User: What chemical problem does this site pose for an antibody Fv? The target is a cyanophage baseplate Pam3 plug gp18 domain-containing protein from Alcaligenaceae.

Target: MRQIPLSLDPNQSLGVVLGGQNCKIRLAQRSTGLYLDLFVNDAPVVQSVLCRDRVKIVRGEHLGFVGELVFIDRFGRLDPDYSGLTGRFALVYIEAHEL

Starting binder: VH: EVQLVQSGAEVKKPGASVKVSCKASGYTFTKMGIHWVRQAPGQGLEWIGYIDTGRGTATYARKFQGRVTMTADTSTSTVYMELSSLRSEDTAVYYCARNPVYFSPSFAYWGQGTLVTVSS VL: DVQVTQSPSSLSASVGDRVTITCRSSQSLSEQNIFNDLSWYLHKPGKAPQLLIYEASNRASGVPDRFSGSGSGTDFTLTISSLQPEDFATYYCQQNVDETWTFGQGTKVEIK

Modelled complex:
């Protein structure tokens, strides 16, 4: 498993290589929660997924992504919000062989 | 080494409050939450709640909502659990506990326990 | 709230016996949840609880290999392959689905 570094910004975008895949991740804090977009080689894989604690974000290899993304509350079981993205709430990449 | 050291035993009357401390060492205090668990005589373990020591926010089990307050003092690396409106059934050993460094929500580190006795 | 129920409530066994304790949760762990969030603890009078097993089957650091955990979904098992005199204790399962951190009622293991 690999933690993806984030900032405290309520809206952020980052490029990252995950399992040899050129990814872009966008995060947007809304009143209903933290939402994630995933792009692989500039193609959308998932968009506007509500991030829940320990719940798979991508949920399927047929979507053009190898592996999985999940948020983990390191203290408890709360869903992530932007104010905890540098400590409490970890975005984790899980490789396909680890699933 | 991670250590959690709790305050000493307390004797209280019904209707009073008790404040138990838990001093943490051996890790970065604000990067890990602290949980509280109790055991009444002849009973099982019961989860009370936890505090986010970095943000100062707490989550309590429904049974304890309205009677428990958890606070953290980052300058002393100490968590406090205060239970109010004490009853005889609140007589228990109270433990603070911490999750492991890994992404597991289990309790790998425990304080030594604090006996709270509520009697007339 | 998620509840967990242990079986048996108590048992007596001899040194060297194989002991099995079961834990059943009132809700299945979702396939969308990445972990089996069930732990096993040992608790002796006058001491703090000790973590034995986390994530259903992983042995905690320093725990003897006679302790093993298994199961998924709603049904979980702690096994002590060869009971030792120091294993006299009460054993608790715990799950933390939906922020409930619910403990089982305990299983008291008495050494004959």
């Amino acid at each position: 498993m690999r933690q993806i570094p984030l900032s405290l910004d309520p809206n952020q975008s980052l490029g990252v290589v995950l399992g040899g895949q050129n990814c872009k991740i966008r995060l947007a804090q809304r009143s209903t929660g933290l939402y994630l977009d995933l792009f692989v080689n500039d193609a959308p894989v998932v968009q506007s997924v509500l991030c829940r604690d320990r719940v798979k974000i991508v949920r399927g290899e047929h979507l053009g992504f190898v592996g999985e993304l999940v948020f983990i509350d390191r203290f408890g079981r709360l869903d992530p919000d932007y104010s905890g993205l540098t400590g409490r709430f970890a975005l984790v990449y899980i490789e396909a062989h680890e699933l | 080494e991670v250590q959690l050291v709790q305050s000493g035993a307390e004797v209280k009357k019904p209707g009073a409050s008790v404040k138990v401390s838990c001093k943490a060492s051996g890790y970065t205090f604000t990067k890990m939450g602290i949980h509280w668990v109790r055991q009444a005589p002849g009973q099982g373990l019961e989860w009370i709640g936890y505090i986010d020591t970095g943000r100062g926010t707490a989550t309590y089990a429904r049974k304890f909502q309205g009677r428990v307050t958890m606070t953290a003092d980052t300058s002393t690396s100490t968590v406090y659990m205060e239970l109010s409106s004490l009853r005889s059934e609140d007589t228990a050993v109270y433990y603070c506990a911490r999750n492991p460094v890994y992404f597991s929500p289990s309790f790998a580190y425990w304080g030594q326990g604090t006996l709270v006795t509520v009697s007339s | 709230d998620v509840q967990v129920t242990q079986s048996p409530s108590s048992l007596s066994a001899s040194v060297g016996d194989r002991v099995t304790i079961t834990c059943r949760s009132s809700q299945s762990l979702s396939e969308q949840n990445i972990f089996n969030d069930l732990s096993w603890y040992l608790h002796k009078p006058g001491k703090a609880p000790q973590l034995l097993i986390y994530e259903a089957s992983n042995r905690a650091s320093g725990v003897p290999d006679r302790f093993s955990g298994s199961g998924s979904g709603t049904d979980f098992t702690l096994t002590i392959s060869s009971l030792q005199p120091e294993d006299f204790a009460t054993y608790y399962c715990q799950q933390n689905v939906d922020e409930t951190w619910t403990f089982g009622q305990g299983t008291k293991v008495e050494i004959k």

Advisor: The binder must pair with charged loop residues, including target Arg77 and Arg88, while covering hydrophobic Phe75 and Ile72 and satisfying exposed backbone. Every structure and change in binding described here is computed, not measured. HC and LC mark the binder's heavy and light chains, each numbered sequentially, and the template is the best design so far.

User: Does the HC H35S mutant bind more tightly or more loosely than the template?

Advisor: Far more loosely, the prediction says. HC His35 in CDR-H1 hydrogen-bonds to the backbone of target Phe75. Serine is probably too short to reach, though the mutant cannot be placed reliably.

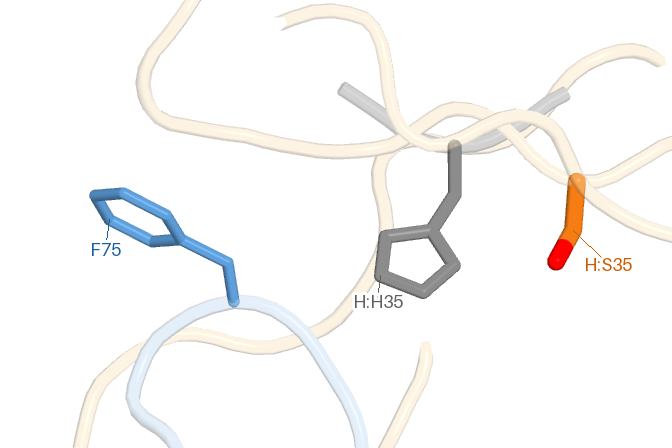
HC H35S is shown near target Phe75, with the old side chain gray, the new one orange and the target blue. Throughout, dashed lines are the polar contacts of just the one model drawn; the discussion ignores those that don't recur across predictions.

User: Should I expect LC N96L with LC E99D to leave binding intact, or change it?

Advisor: Expect a change for the worse. In CDR-L3, the backbone of LC Asn96 hydrogen-bonds to target Arg77, while LC Glu99 lies against target Arg77 and Leu78 and bonds to the latter's backbone. The new geometry is uncertain, and this pair alone cannot assign blame.

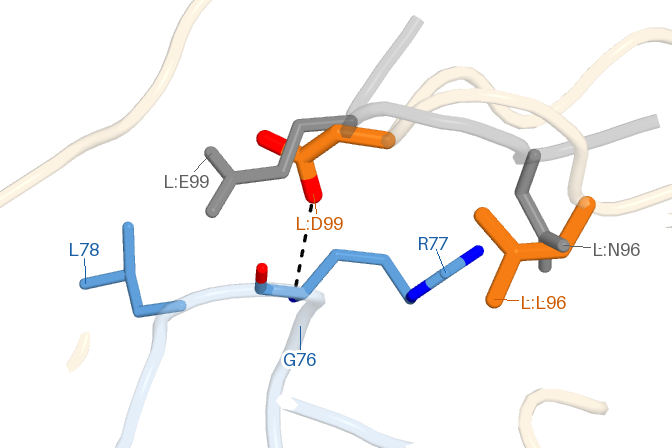
LC N96L and E99D are shown with target Gly76, Arg77 and Leu78.

User: Is HC T30S a stronger binder or a weaker one?

Advisor: Neither; predicted binding is about equal, so the template stays. HC Thr30 in CDR-H1 only grazes target Phe75, and serine makes no lasting contact, suggesting the methyl group matters little. A salt bridge appears between LC Asp37 and target Arg54 without evident benefit.

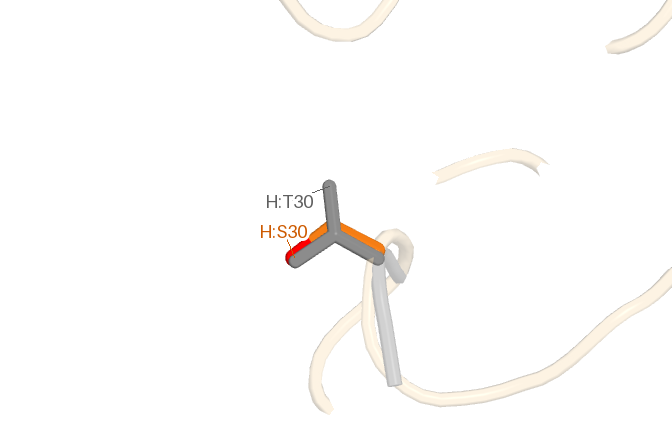
HC T30S is shown with no target residue close enough to draw.

User: Does LC V97D retain less affinity than the template?

Advisor: Yes, it is predicted to retain less. LC Val97 in CDR-L3 only brushes target Arg77. Aspartate might seem a natural partner for arginine, but there is no dependable structure for this mutant, and the contacts leave the loss unexplained.

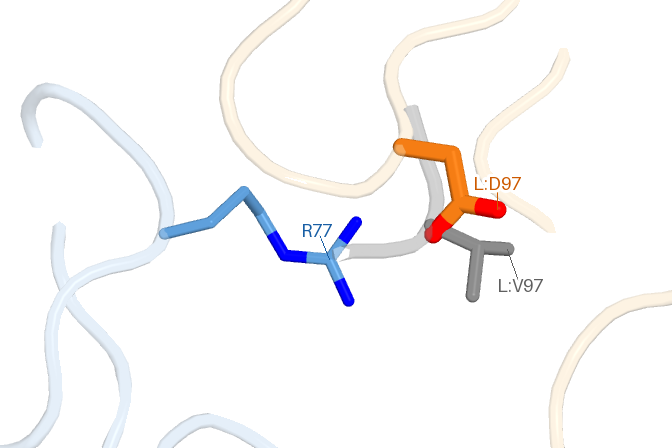
LC V97D is shown beside target Arg77.

User: Does LC E99D alone bind more tightly or more loosely?

Advisor: More tightly in the model, and it becomes the template. The shorter side chain still rests against target Arg77 and Leu78, but its hydrogen bond moves from the backbone of Leu78 to that of Arg77. That fit apparently outweighs the like charge of nearby target Asp73. Elsewhere, LC Ile34 gains packing with target Arg54, and HC Tyr50 loses packing with target Arg88. The earlier pair's loss now points toward LC N96L.

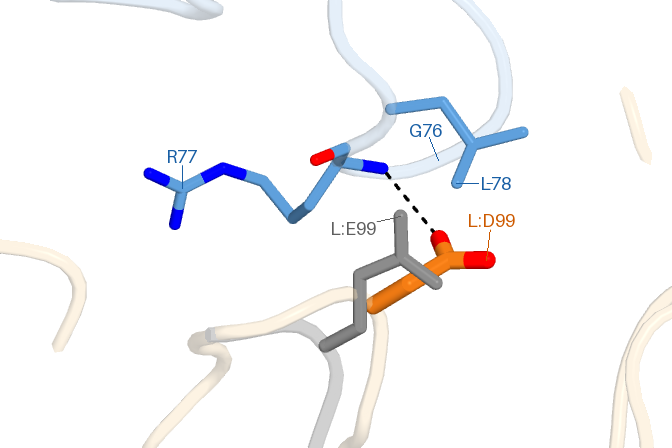
LC E99D is shown with target Gly76, Arg77 and Leu78.

User: Should HC Y50P leave binding intact, or change it?

Advisor: Predicted binding changes for the worse. HC Tyr50 in CDR-H2 covers target Phe75 and Gly76 and hydrogen-bonds to target Arg88. Proline, lacking both aromatic ring and hydroxyl, merely skims Phe75, which likely explains the loss. Some LC packing against target Arg54 and Arg77 also disappears.

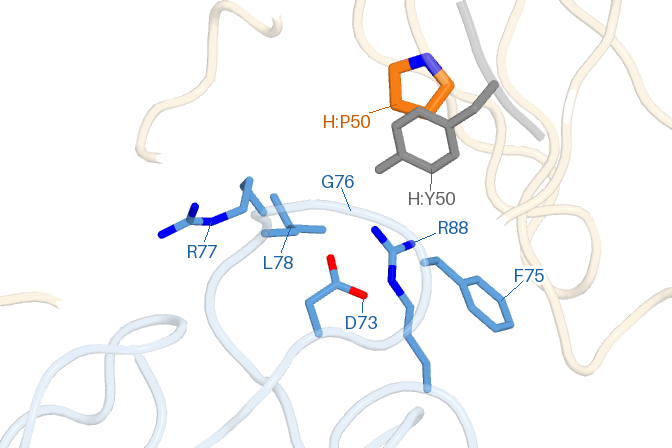
HC Y50P is shown with target Phe75, Gly76, Arg88 and their neighbours.

User: Which describes HC N99Q, stronger or weaker?

Advisor: Weaker, as modelled. HC Asn99 in CDR-H3 hydrogen-bonds to the backbone of target Arg74, whereas glutamine makes only glancing contact with target Arg74, Phe75 and Gly76. The extra methylene probably carries the amide out of position.

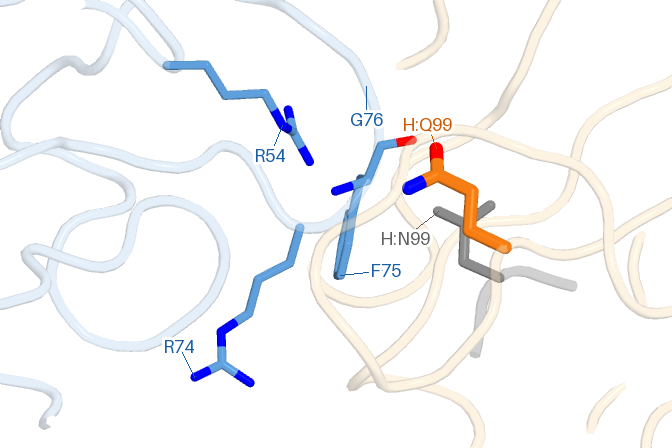
HC N99Q is shown with target Arg54, Arg74, Phe75 and Gly76.

User: Does LC I34F retain less affinity?

Advisor: Yes, its computed affinity is lower. LC Ile34 in CDR-L1 nestles against target Arg54, Lys56 and Ile94. Phenylalanine keeps the backbone hydrogen bond to Arg54 but trades packing there for target Met1 and Leu99, while LC Gln32 gains a hydrogen bond to target Arg59. The ring reaches farther, yet may fit less well than the branched side chain.

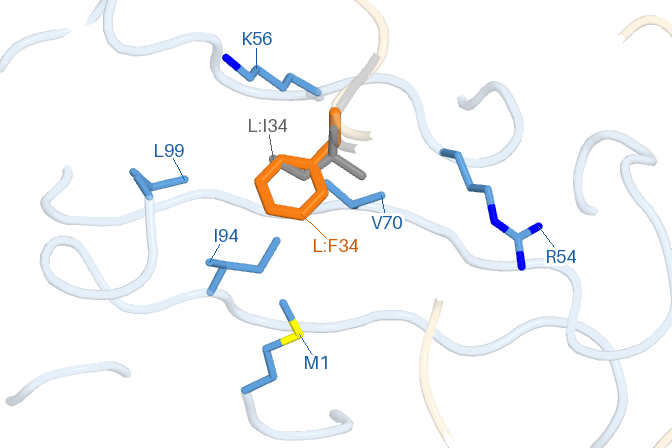
LC I34F is shown with target Met1, Arg54, Lys56, Val70, Ile94 and Leu99.

User: Is binding tighter or looser with LC D99S?

Advisor: Far looser, by prediction. Serine keeps the hydrogen bond that LC Asp99 makes to the backbone of target Arg77, but loses the packing against Arg77 and Leu78. LC Gln32 also lets go of target Lys56 and Arg59. The hydrogen bond alone seems insufficient without aspartate's packing, and perhaps its charge.

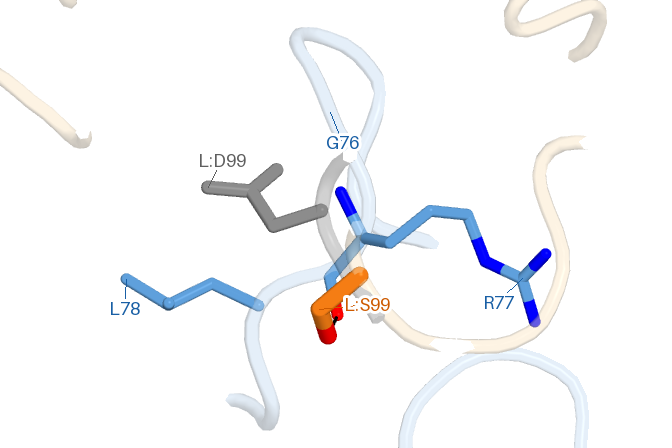
LC D99S is shown with target Gly76, Arg77 and Leu78.

User: Should I expect HC K31I to change binding?

Advisor: Yes, expect it to worsen. HC Lys31 in CDR-H1 lightly touches target Arg74 and Phe75, and isoleucine grazes only Phe75. Contacts shift around target Arg77, which gains packing with LC Asn96 but loses a hydrogen bond to it, along with packing from LC Asp99 and Trp101. The cost may therefore be indirect.

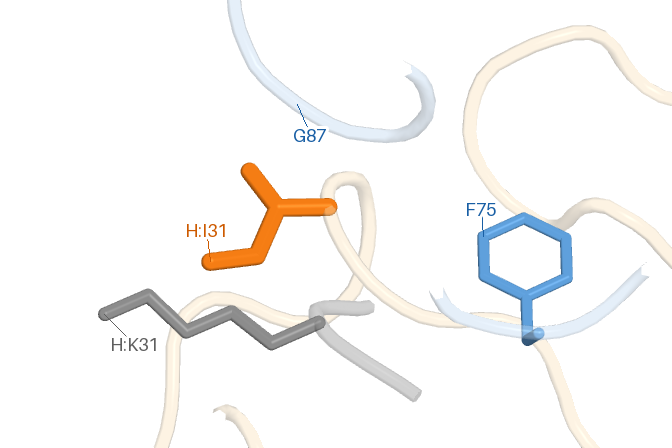
HC K31I is shown with target Phe75 and Gly87.

User: Is HC D52Y stronger or weaker than the template?

Advisor: It is predicted to be far weaker. HC Asp52 in CDR-H2 sits against target Phe75 and forms a salt bridge with target Arg88. Bulky, neutral tyrosine cannot preserve that charge pair, a plausible cause, although its placement is unresolved.

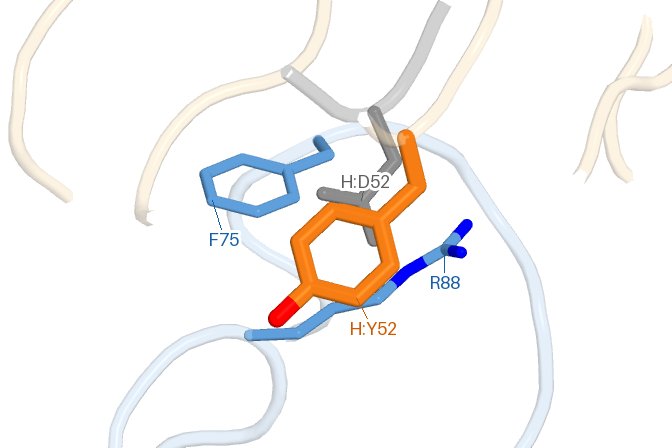
HC D52Y is shown with target Phe75 and Arg88.

User: Does HC T53S retain less affinity?

Advisor: Yes, less according to the model. HC Thr53 in CDR-H2 scarcely meets target Phae75, and serine has no stable contact, while LC Asn33 gains a hydrogen bond to target Arg77. These contacts explain little; losing threonine's branch may loosen the loop.

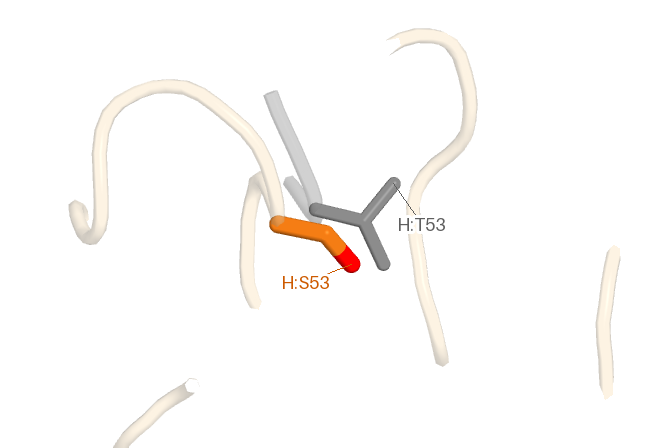
HC T53S is shown with no target residue within drawing range.

User: Does HC T53P bind more tightly or more loosely?

Advisor: More tightly, as predicted, and it is carried forward. Proline touches target Phe75 as lightly as threonine does, but HC Phe103 gains packing with target Arg74, and LC Asn96 with target Arg77. Backbone restraint could explain the order at this position, with rigid proline ahead of threonine and flexible serine behind.

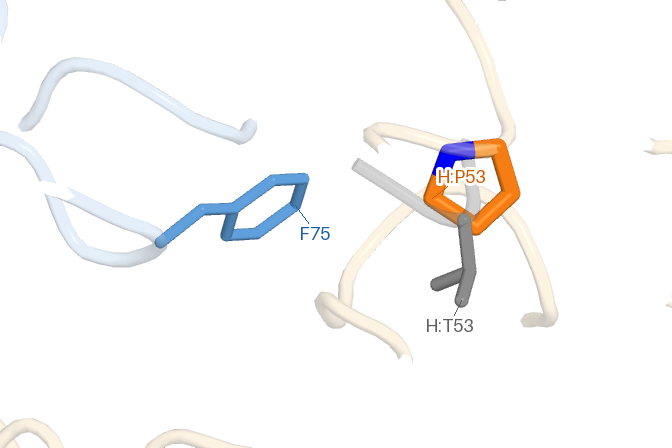
HC T53P is shown beside target Phe75.

User: Should LC N33K with LC V97W leave binding intact, or change it?

Advisor: Predicted binding changes for the better, and both substitutions join the template. In CDR-L1, LC Asn33 brushes target Arg54 and Arg77, whereas lysine has no persistent contact. LC Val97 has none in the preceding template, and tryptophan just reaches target Arg77. HC Asn99 and Phe103 lose their contacts with target Arg74. None of this explains the gain, and neither substitution can be credited alone.

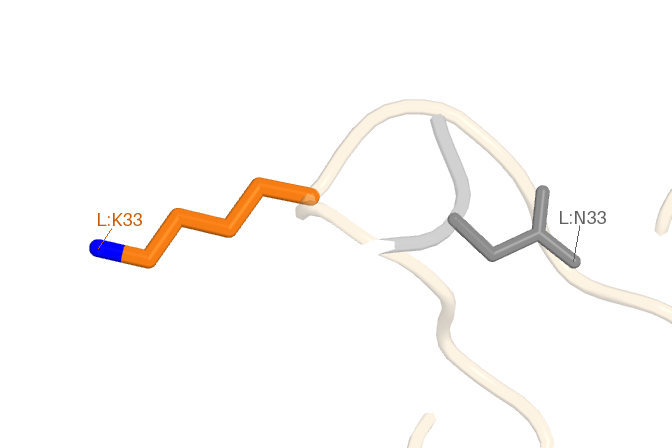
LC N33K is shown with the old binder laid onto the new pose and no target residue close enough to draw.

User: Does HC F103T with LC D37E retain less affinity?

Advisor: Yes, far less in the prediction. HC Phe103 in CDR-H3 presses against target Met1, Ile72 and Val92, and its backbone hydrogen-bonds to target Arg54; threonine keeps only Ile72. LC Asp37 in CDR-L1 forms salt bridges with target Arg54 and Arg77; glutamate keeps only Arg77. HC Arg55 also loses its bridge to target Asp81, and new contacts from HC Tyr102 and LC Gln32 apparently cannot compensate. Either substitution, or both, could be responsible.

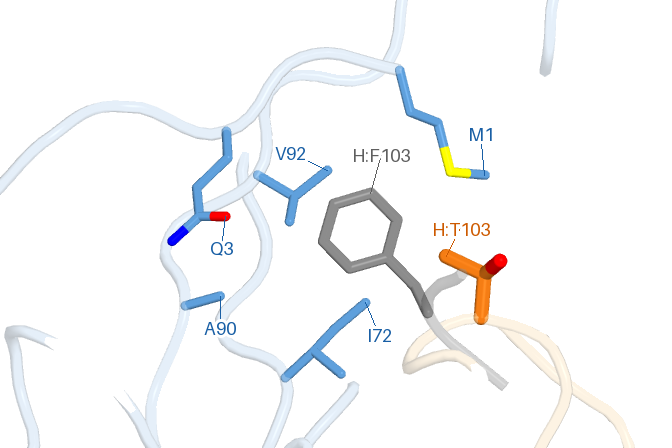
HC F103T is shown with target Met1, Gln3, Ile72, Ala90 and Val92.

User: Which design is best overall?

Advisor: The one carrying HC T53P with LC N33K, V97W and E99D, which is predicted to bind far better than the start.

Its sequence: VH: EVQLVQSGAEVKKPGASVKVSCKASGYTFTKMGIHWVRQAPGQGLEWIGYIDPGRGTATYARKFQGRVTMTADTSTSTVYMELSSLRSEDTAVYYCARNPVYFSPSFAYWGQGTLVTVSS VL: DVQVTQSPSSLSASVGDRVTITCRSSQSLSEQKIFNDLSWYLHKPGKAPQLLIYEASNRASGVPDRFSGSGSGTDFTLTISSLQPEDFATYYCQQNWDDTWTFGQGTKVEIK

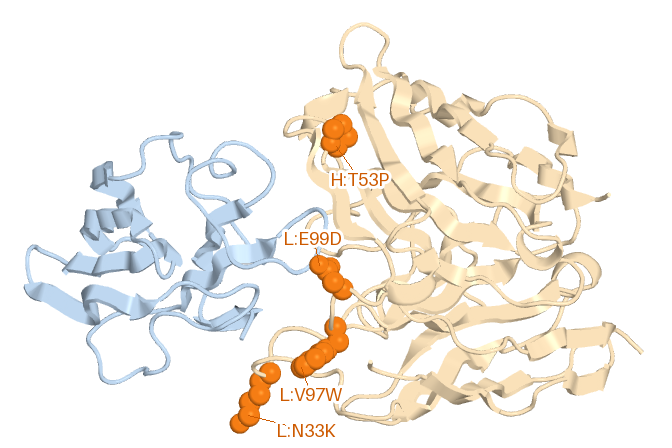
The whole complex is shown with the target pale blue, the binder pale orange and the side chains that differ from the start as orange spheres.

User: What does this target want from a binder?

Advisor: The predictions favor closely sized polar groups along the target loop from Arg74 to Leu78. HC His35 and Asn99 bond to its backbone, as does LC Asp99, where aspartate outperforms both glutamate and serine. Acids meet the target's arginines, HC Asp52 at Arg88 and LC Asp37 at Arg54 and Arg77.

Aromatic HC Tyr50 covers target Phe75, HC Phe103 and LC Phe35 cover target Met1 and Ile72, and branched LC Ile34 lies against target Lys56 and Ile94. At the rim, the predictions favor HC Pro53 and, as a pair, LC Lys33 and Trp97.

They disfavor shrinking HC His35 or Tyr50, lengthening HC Asn99, enlarging LC Ile34, replacing HC Asp52 with tyrosine, and combining HC F103T with LC D37E. Even lightly touching positions need care, since HC Ile31, HC Ser53 and LC Asp97 all lower predicted binding.